The target was YigI, a medium/long-chain acyl-CoA thioesterase from Bacillales, or possibly one domain of it. Its binding site lay mainly on strands and loops, where hydrophobic side chains sat among acidic and basic ones.

Target sequence: MKNVSEHSTNETVINRFNHALGIEIEQLDEEGCTASLKIRPEFYNSMEGVVHGGVTATLADVAMGHGAAPPVNGLQQCVTVESKINYLAPARGDRLIAEAKVIKRGLKIIVMEARVRTGDRKLVAVAVGTYARIQPKHE

Starting antibody Fv: VH: QVQLQESGPGLVKPSETLSLTCTVSGFKVSRANLHWVRQAPGKGLEWLGVIKVYGRTNYNTPFTSRLTISVDTSKNQFSLKLSSVTAADTAVYYCARSSTIALDHWGQGTLVTVSS VL: EIVLTQSPDFQSVTPKEKVTITCRASQSVGFDLHWYQQKPDQSPKLLIKHAYELQSGIPSRFSGSGSGTDFTLTINSLEAEDAATYYCQQYYDRPLTFGQGTKLEIK

Folding the sequences together gives this model.
Amino acid sequence: MKNVSEHSTNETVINRFNHALGIEIEQLDEEGCTASLKIRPEFYNSMEGVVHGGVTATLADVAMGHGAAPPVNGLQQCVTVESKINYLAPARGDRLIAEAKVIKRGLKIIVMEARVRTGDRKLVAVAVGTYARIQPKHE
Amino acid sequence: QVQLQESGPGLVKPSETLSLTCTVSGFKVSRANLHWVRQAPGKGLEWLGVIKVYGRTNYNTPFTSRLTISVDTSKNQFSLKLSSVTAADTAVYYCARSSTIALDHWGQGTLVTVSS
Amino acid sequence: EIVLTQSPDFQSVTPKEKVTITCRASQSVGFDLHWYQQKPDQSPKLLIKHAYELQSGIPSRFSGSGSGTDFTLTINSLEAEDAATYYCQQYYDRPLTFGQGTKLEIK
């Protein structure tokens, strides 16, 4: 009993917010990260069927952060220094997909960009973010 | 160049465990969602399951009690174990990678026959 | 589980003809519908993802359309090398499912 509960509790604690939003990582590579989520009615803003910008921004930040420095055993390897998002169109439909790419990979600081699309591939936001390694390389 | 290749025994006896390995090159197994798909002779494609980035798995319902998918990051491989096989498990088994929510790279496939 | 039903199951076709293959989902999959080509004794190859997006290296005679529950794969001017079995596949919900396939043969 204790081992099963301990395993489930550790996973939940490490990924609580991403889990609550249903964020999944679809791909990692040396140049970036793709993340997605299914749109649910809980994500709507006051406009019918339009996703709250906070959800879109979170997905972009997760994709950029994972692309900058992927978690190890669920533990973050970087923190967000800043991010900016421009909302280009109302986000509607069944899914959001964020595709993040490295702009500049430094020893401590990584600069990322991301594009967020709905399932029909309509571009709804673009973002830029700056990420700092928790264990930076000093050489 | 992304490549996937299945390997394992081509013949498995009923009630035993079917065990396959997918050897991967051109990307790290820890960096993608990795799937097993099978095709019975003359039949369509059947999704078995996925091991996702960071290690969580999802299995197709009929296989939940018999299927294990795992990764070996040191060998850049992932594997399939299907226990208690019958003749109905005779199929070509494919490993595949997904990116952007589609199976974009597939192995060549390996036929596994379940027979006495 | 989301069932995908393709039509037709089989079609014998002449080169240069326009070919249309349909895929109907038992519930909405949004745009999470993809098309694969499988030639004899080969593994499947991704043709189209997200209902519309043609994969790199795939000839422009292939196109996809639809959303929700009804999807179409079109080959506008069939070539002999297009003889294959075509599968639709949804990635909207687990388990992932494929249509039963549409086999195209050349007359």
């Amino acid at each position: 009993m204790k081992n099963v509960s301990e395993h489930s509790t550790n996973e939940t604690v490490i990924n609580r917010f991403n889990h609550a939003l249903g964020i999944e990582i679809e791909q990692l590579d040396e140049e970036g990260c793709t993340a997605s989520l299914k749109i649910r009615p809980e994500f709507y803003n006051s406009m019918e069927g339009v996703v709250h910008g906070g959800v879109t921004a979170t997905l972009a930040d997760v994709a950029m952060g994972h692309g900058a420095a992927p978690p190890v055993n669920g533990l973050q390897q970087c923190v967000t220094v800043e991010s900016k998002i421009n909302y280009l169109a109302p986000a509607r439909g069944d899914r959001l997909i964020a595709e993040a790419k490295v702009i500049k990979r430094g020893l401590k600081i990584i600069v990322m960009e991301a594009r967020v699309r709905t399932g029909d591939r309509k571009l709804v936001a673009v973002a830029v973010g700056t990420y700092a390694r928790i264990q930076p390389k000093h050489e | 160049q992304v490549q996937l290749q299945e390997s394992g025994p081509g013949l498995v006896k009923p009630s035993e465990t079917l065990s396959l390995t997918c050897t991967v090159s051109g990307f790290k197994v820890s960096r993608a969602n990795l799937h097993w798909v099978r095709q019975a002779p003359g039949k369509g494609l059947e999704w078995l399951g996925v091991i996702k980035v960071y290690g969580r798995t999802n299995y197709n319902t009929p296989f939940t009690s018999r299927l294990t998918i795992s990764v070996d990051t040191s060998k850049n491989q992932f594997s399939l174990k299907l226990s208690s096989v019958t003749a109905a498990d005779t199929a070509v088994y494919y490993c595949a990678r997904s990116s952007t929510i589609a199976l974009d790279h597939w192995g060549q496939g390996t036929l596994v026959t379940v027979s006495s | 589980e989301i069932v995908l039903t393709q039509s037709p199951d089989f079609q014998s076709v002449t080169p240069k003809e326009k070919v249309t293959i349909t895929c109907r989902a038992s519930q909405s999959v949004g745009f999470d519908l993809h098309w694969y080509q499988q030639k004899p004794d080969q593994s499947p190859k991704l043709l189209i993802k997200h209902a519309y997006e043609l994969q790199s290296g795939i000839p422009s005679r292939f196109s996809g359309s639809g959303s929700g529950t009804d999807f179409t794969l079109t080959i506008n001017s069939l070539e002999a090398e297009d003889a294959a079995t075509y599968y639709c596949q949804q990635y909207y919900d687990r388990p992932l499912t494929f249509g039963q396939g549409t086999k195209l043969e050349i007359k």

Nothing was measured in a laboratory: the structures were predicted, and each outcome was computed from them. Numbering is sequential along each chain; antibody residues are marked VH or VL, and unmarked residues belong to the target.

At the start, VH lay against the strand from E24 to L28, while VL formed salt bridges with E24, K38, R95 and R121. Each design was built on the best so far, called the reference, and compared with it.

VH T100N came out about level with the starting design in the prediction. This CDR-H3 threonine had only grazed Q27 and E99. Asparagine hydrogen-bonded to E99, the pose shifted, and VH S99 gained a hydrogen bond to Q27. The added polar contacts brought no clear advantage, and the edit was dropped.

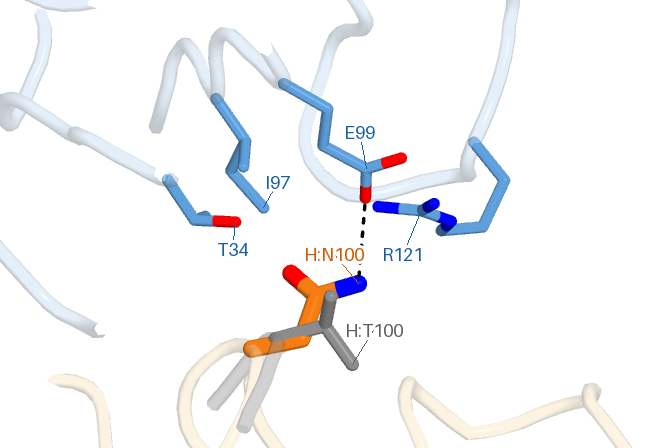
VH T100N with target T34, I97, E99 and R121, the old side chain in gray, the new in orange and the target's residues in blue. Here and below, any dashes link polar atoms that lie close in one sampled model; only those that persist from model to model count as bonds in the text.

VH R31L + VH R97K + VL F31V fell far behind in the prediction. VH R31 had rested against L28 and paired with its backbone, VH R97 had brushed Q27, and VL F31 had covered G119 and D120. The edited antibody could not be placed reliably, so no new contacts could explain the loss.

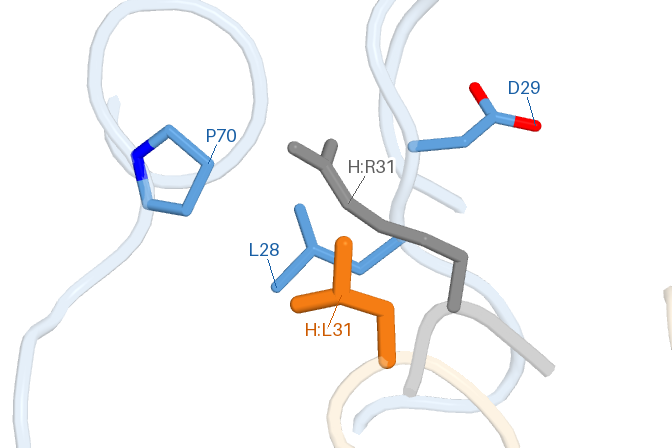
VH R31L with target L28, D29 and P70.

With VH A32H, the design came out ahead in the prediction. Alanine at this CDR-H1 position had made no lasting contact, whereas histidine lay against Q27, and VH S99 and the backbone of VH T100 gained hydrogen bonds to the same glutamine. The ring probably filled unused space and helped CDR-H3 settle beside it. This design became the reference.

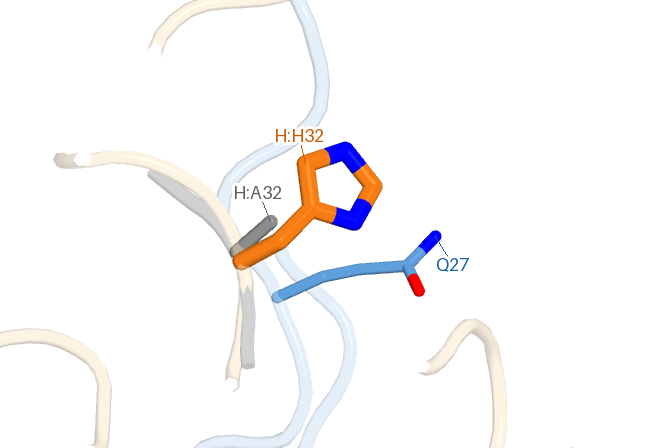
VH A32H with target Q27.

VL F31Y + VL Y52F + VL Y92F moved ahead in the prediction. VL Y31 still covered G119 and D120, and VL F92 kept both the packing and the backbone hydrogen bond with K38. In CDR-L2, VL F52 now reached R121 as well as D120. VH T100 gained a further hydrogen bond to Q27 as VH S99 lost its own. Broader aromatic cover of the target loop may have helped, although no edit was tested alone. All three were carried forward.

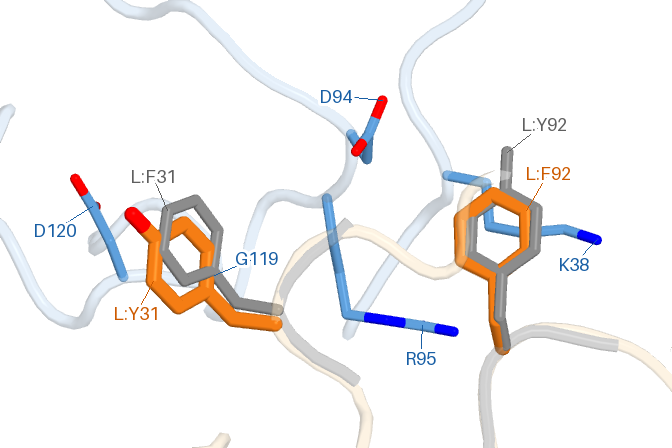
VL Y92F + VL F31Y with target K38, R95, G119 and D120.

The prediction put VH Y54K + VL G30K + VL F52E far behind. VH Y54 had nestled among I25, L28, H66, P70 and P71, hydrogen-bonding to H66; VL G30 had skimmed D94, and VL F52 had lain on D120 and R121. No dependable pose emerged. Putting charges where rings had packed may have been costly, but that remained a guess.

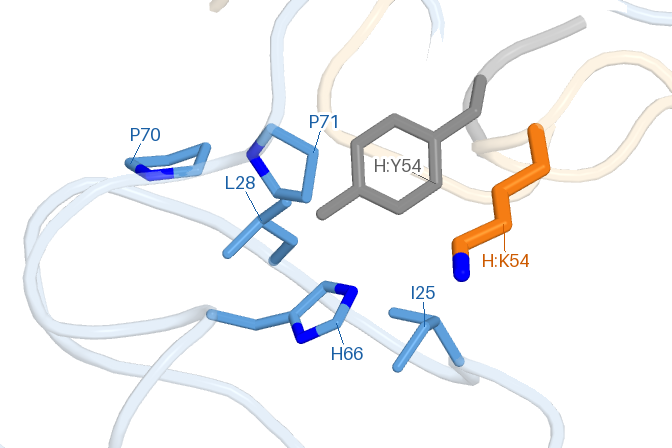
VH Y54K with target I25, L28, H66, P70 and P71.

VH N33K + VH Y54I + VH Y59H + VL F92Q came out far behind in the prediction. VH K33 traded a hydrogen bond to the I25 backbone for salt bridges with E24 and E26, and VH I54 touched only I25. VH H59 lost backbone pairing with S5, while VL Q92 stayed against K38 without the backbone hydrogen bond. Bonds from VH R31 to D29 and VH T100 to Q27 also vanished. The new charge pairs apparently could not make up for the lost fit.

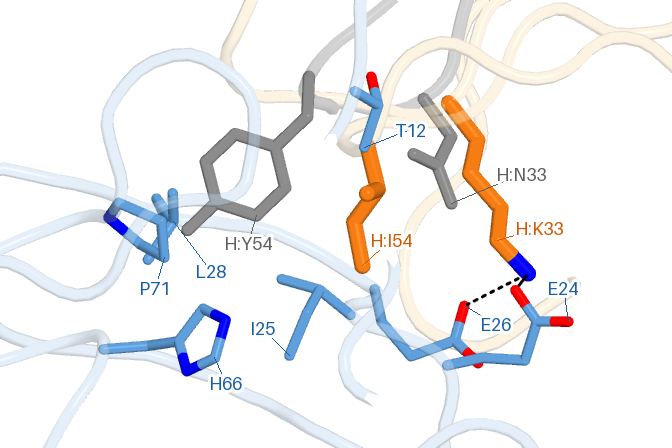
VH Y54I + VH N33K with target E24, I25, E26, L28 and H66.

VH K28F + VL Y31D + VL F92Y + VL R94N ended far behind the reference in the prediction. VH F28 made only a glancing new contact with E30, and VL Y92 held K38 as before. VL D31 kept its packing and bonded to the D120 backbone, but placed a negative charge beside an acidic residue. VL N94 merely brushed E6, giving up arginine's salt bridge with E24 and contact with V4. Either change in charge could have contributed.

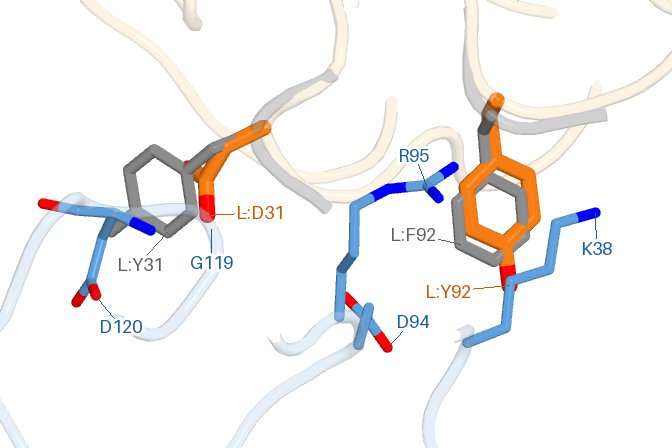
VL F92Y + VL Y31D with target K38, R95, G119 and D120.

VH K52Q + VH R56P + VH N58D + VH S98D came out behind in the prediction. VH Q52 and VH P56 gave up the CDR-H2 salt bridges with E24 and E6, respectively. VH D58 lost faint contacts near the target's N-terminus, and VH D98 set a like charge close to E26. The pose shifted, with VH N33 and VH V53 losing their hold on I25. A more negative VH probably suited this acidic surface poorly.

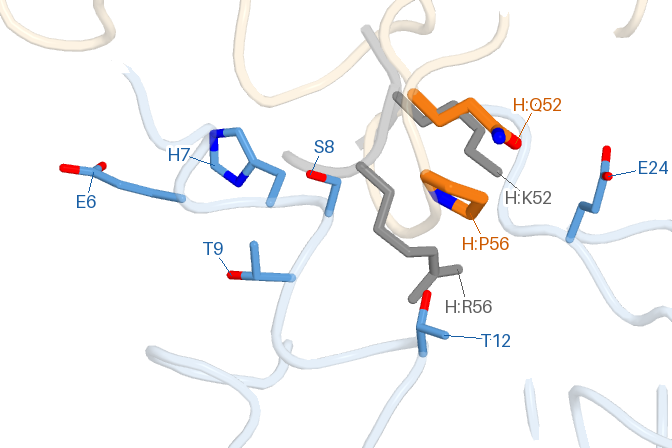
VH R56P + VH K52Q with target E6, H7, S8 and E24.

For VH R31G + VH Y54G + VH N58H + VH S99G, the prediction was roughly a tie, and the reference stood. VH G31 kept the backbone pairing with L28, which needs no side chain. VH G54 lost all of tyrosine's contacts, while the other two positions contributed little before or after. In a shifted pose, VH N33 bonded to E26 and VH K52 pressed against E24, but VH T100 lost its bonds to Q27. Despite its broad footprint, the tyrosine was dispensable in this combination.

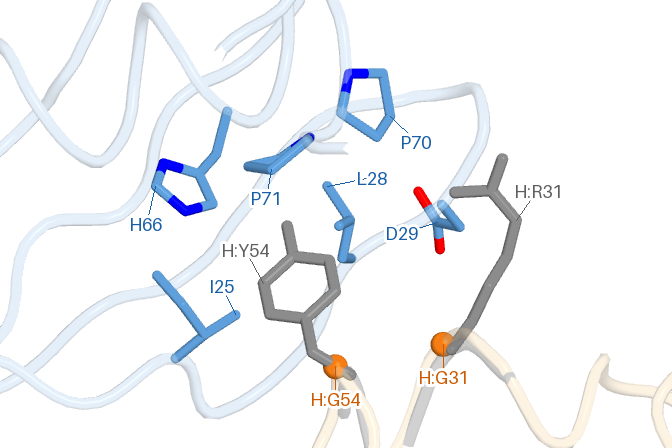
VH Y54G + VH R31G with target I25, L28, D29, H66 and P71.

VH R31Y + VH N33H + VH Y54G + VH I101L finished about even in the prediction and was not kept. VH Y31 retained the L28 pairing, spread over D29 and E30, and hydrogen-bonded to E30, which also formed a salt bridge with VH K28. VH H33 engaged E26 instead of the I25 backbone, and VH L101 added I97 to its contacts with E26 and R95. These gains may have offset the missing ring at VH 54 and the lost contacts of VH T100.

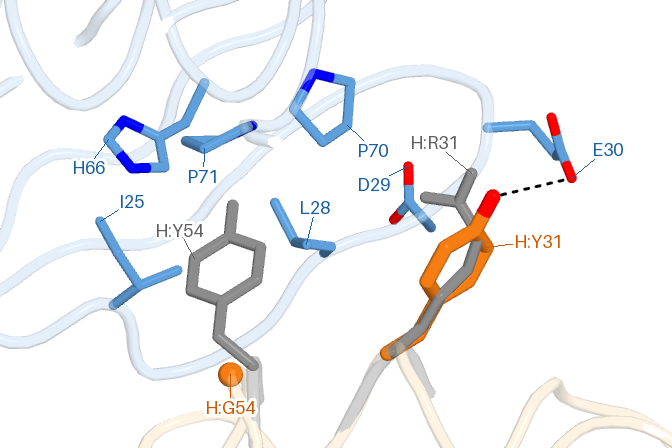
VH R31Y + VH Y54G with target I25, L28, D29, E30 and H66.

VH R31Y + VH R56L + VH S98N left the prediction much the same and the reference unchanged. VH Y31 and VH K28 again engaged E30. VH L56 leaned on E6 where arginine had formed a salt bridge, and VH N98 remained marginal. VL Y91 gained a bond to E26, but those from VH N33 to I25 and from the VH T100 side chain to Q27 were lost, suggesting an even exchange.

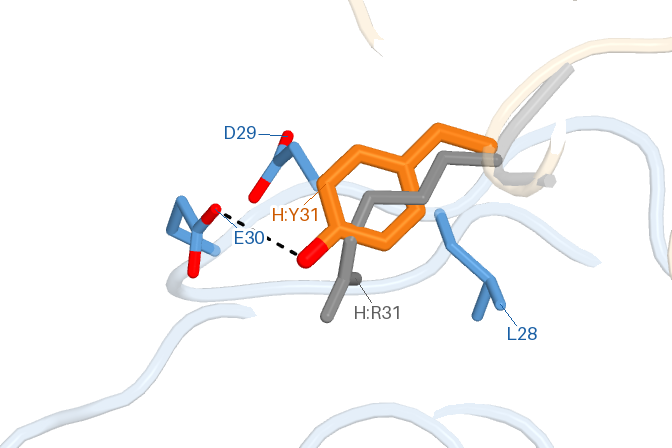
VH R31Y with target L28, D29 and E30.

With VH I51H + VH Y54W + VH T57Y, the design dropped far behind in the prediction. VH W54 kept most of tyrosine's packing but lost P70 and the hydrogen bond to H66. VH Y57 rested on H7 instead of bonding to its backbone, and VH N33 lost its bond to I25. Neither residue at VH 51 steadily touched the target, so any harm there was presumably indirect, perhaps through the shape of CDR-H2.

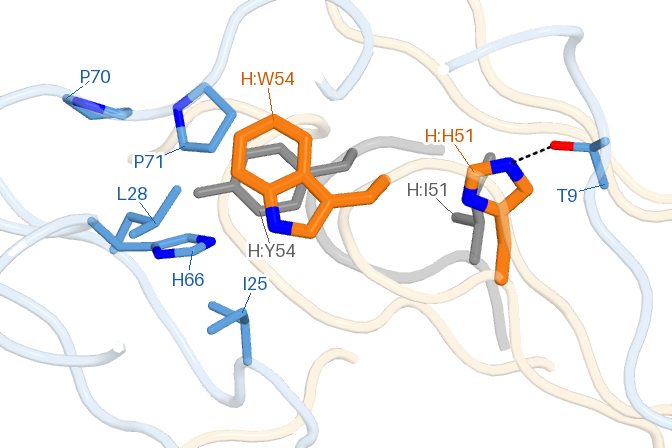
VH Y54W + VH I51H with target I25, L28, H66, P70 and P71.

VH R31G + VH L34N + VH V53I + VH S99G came out ahead in the prediction and became the reference. VH I53 kept valine's contacts with I25 and L28 and extended to Q27. VH G31 retained only the L28 backbone pairing, VH 34 still made no steady contact, and VH G99 grazed E26 as well as Q27. VH T100 lost its bonds to Q27. Fuller hydrophobic packing along the strand was a plausible benefit, although the effects of the four edits could not be separated.

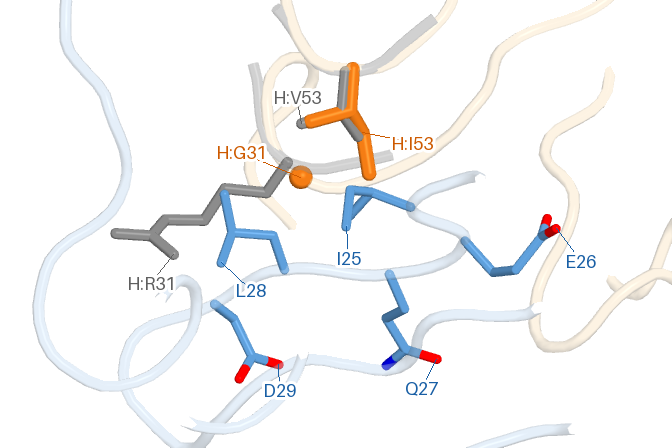
VH V53I + VH R31G with target I25, E26, Q27, L28 and D29.

VH Y54G + VH R56L + VH T100V came out neither clearly ahead nor behind in the prediction and was set aside. VH G54 gave up tyrosine's contacts and only brushed T12. VH L56 reached S8 in addition to I14, and VH V100 reached Q27 and T34 in addition to I97. This extra packing may have compensated for the ring.

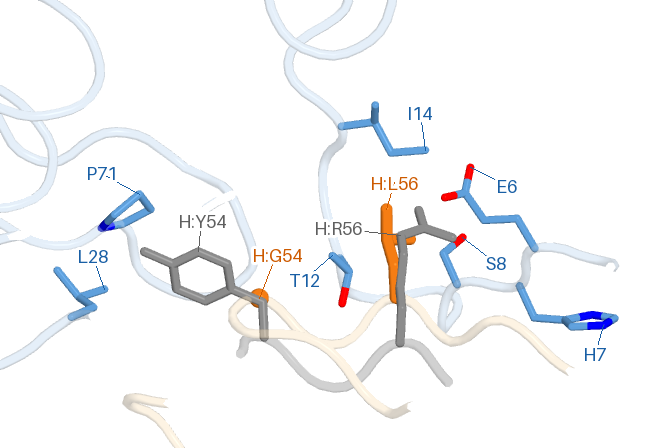
VH Y54G + VH R56L with target S8, T12, I14, L28 and P71.

The best design overall carried VH R31G + A32H + L34N + V53I + S99G and VL F31Y + Y52F + Y92F. It came out far ahead of the start in the prediction, with a confidently modelled interface.

Final sequence: VH: QVQLQESGPGLVKPSETLSLTCTVSGFKVSGHNNHWVRQAPGKGLEWLGVIKIYGRTNYNTPFTSRLTISVDTSKNQFSLKLSSVTAADTAVYYCARSGTIALDHWGQGTLVTVSS VL: EIVLTQSPDFQSVTPKEKVTITCRASQSVGYDLHWYQQKPDQSPKLLIKHAFELQSGIPSRFSGSGSGTDFTLTINSLEAEDAATYYCQQYFDRPLTFGQGTKLEIK

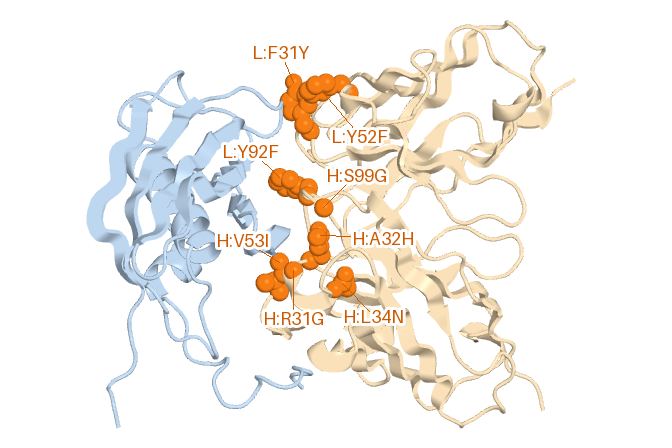
The whole final complex, with the target in pale blue, the antibody in pale orange and the side chains that differ from the start as orange spheres.

The predictions favored a close fit along the target strand from E24 to L28: backbone pairing at VH 31, histidine at VH 32, a neutral hydrogen-bonding residue at VH 33 and a branched hydrophobic side chain at VH 53. Only the histidine's benefit was shown in isolation. Positive VH K52 and VL R94 met E24, negative VL D32, VL E53 and VL D93 met R95, R121 and K38, and aliphatic VH I101 lay on E26 and R95. Aromatic rings at VL 31 and VL 52 covered the loop from G119 to R121, with another at VL 92 against K38.

Tyrosine at VH 54 packed broadly, yet designs with glycine there held level, while those with lysine, isoleucine or tryptophan fell far behind, always alongside other edits. The predictions disfavored combinations that put acidic side chains beside E26 or D120, removed salt bridges to E24, or replaced the VL rings with small or polar residues, and they did not reliably reward extra polar contacts.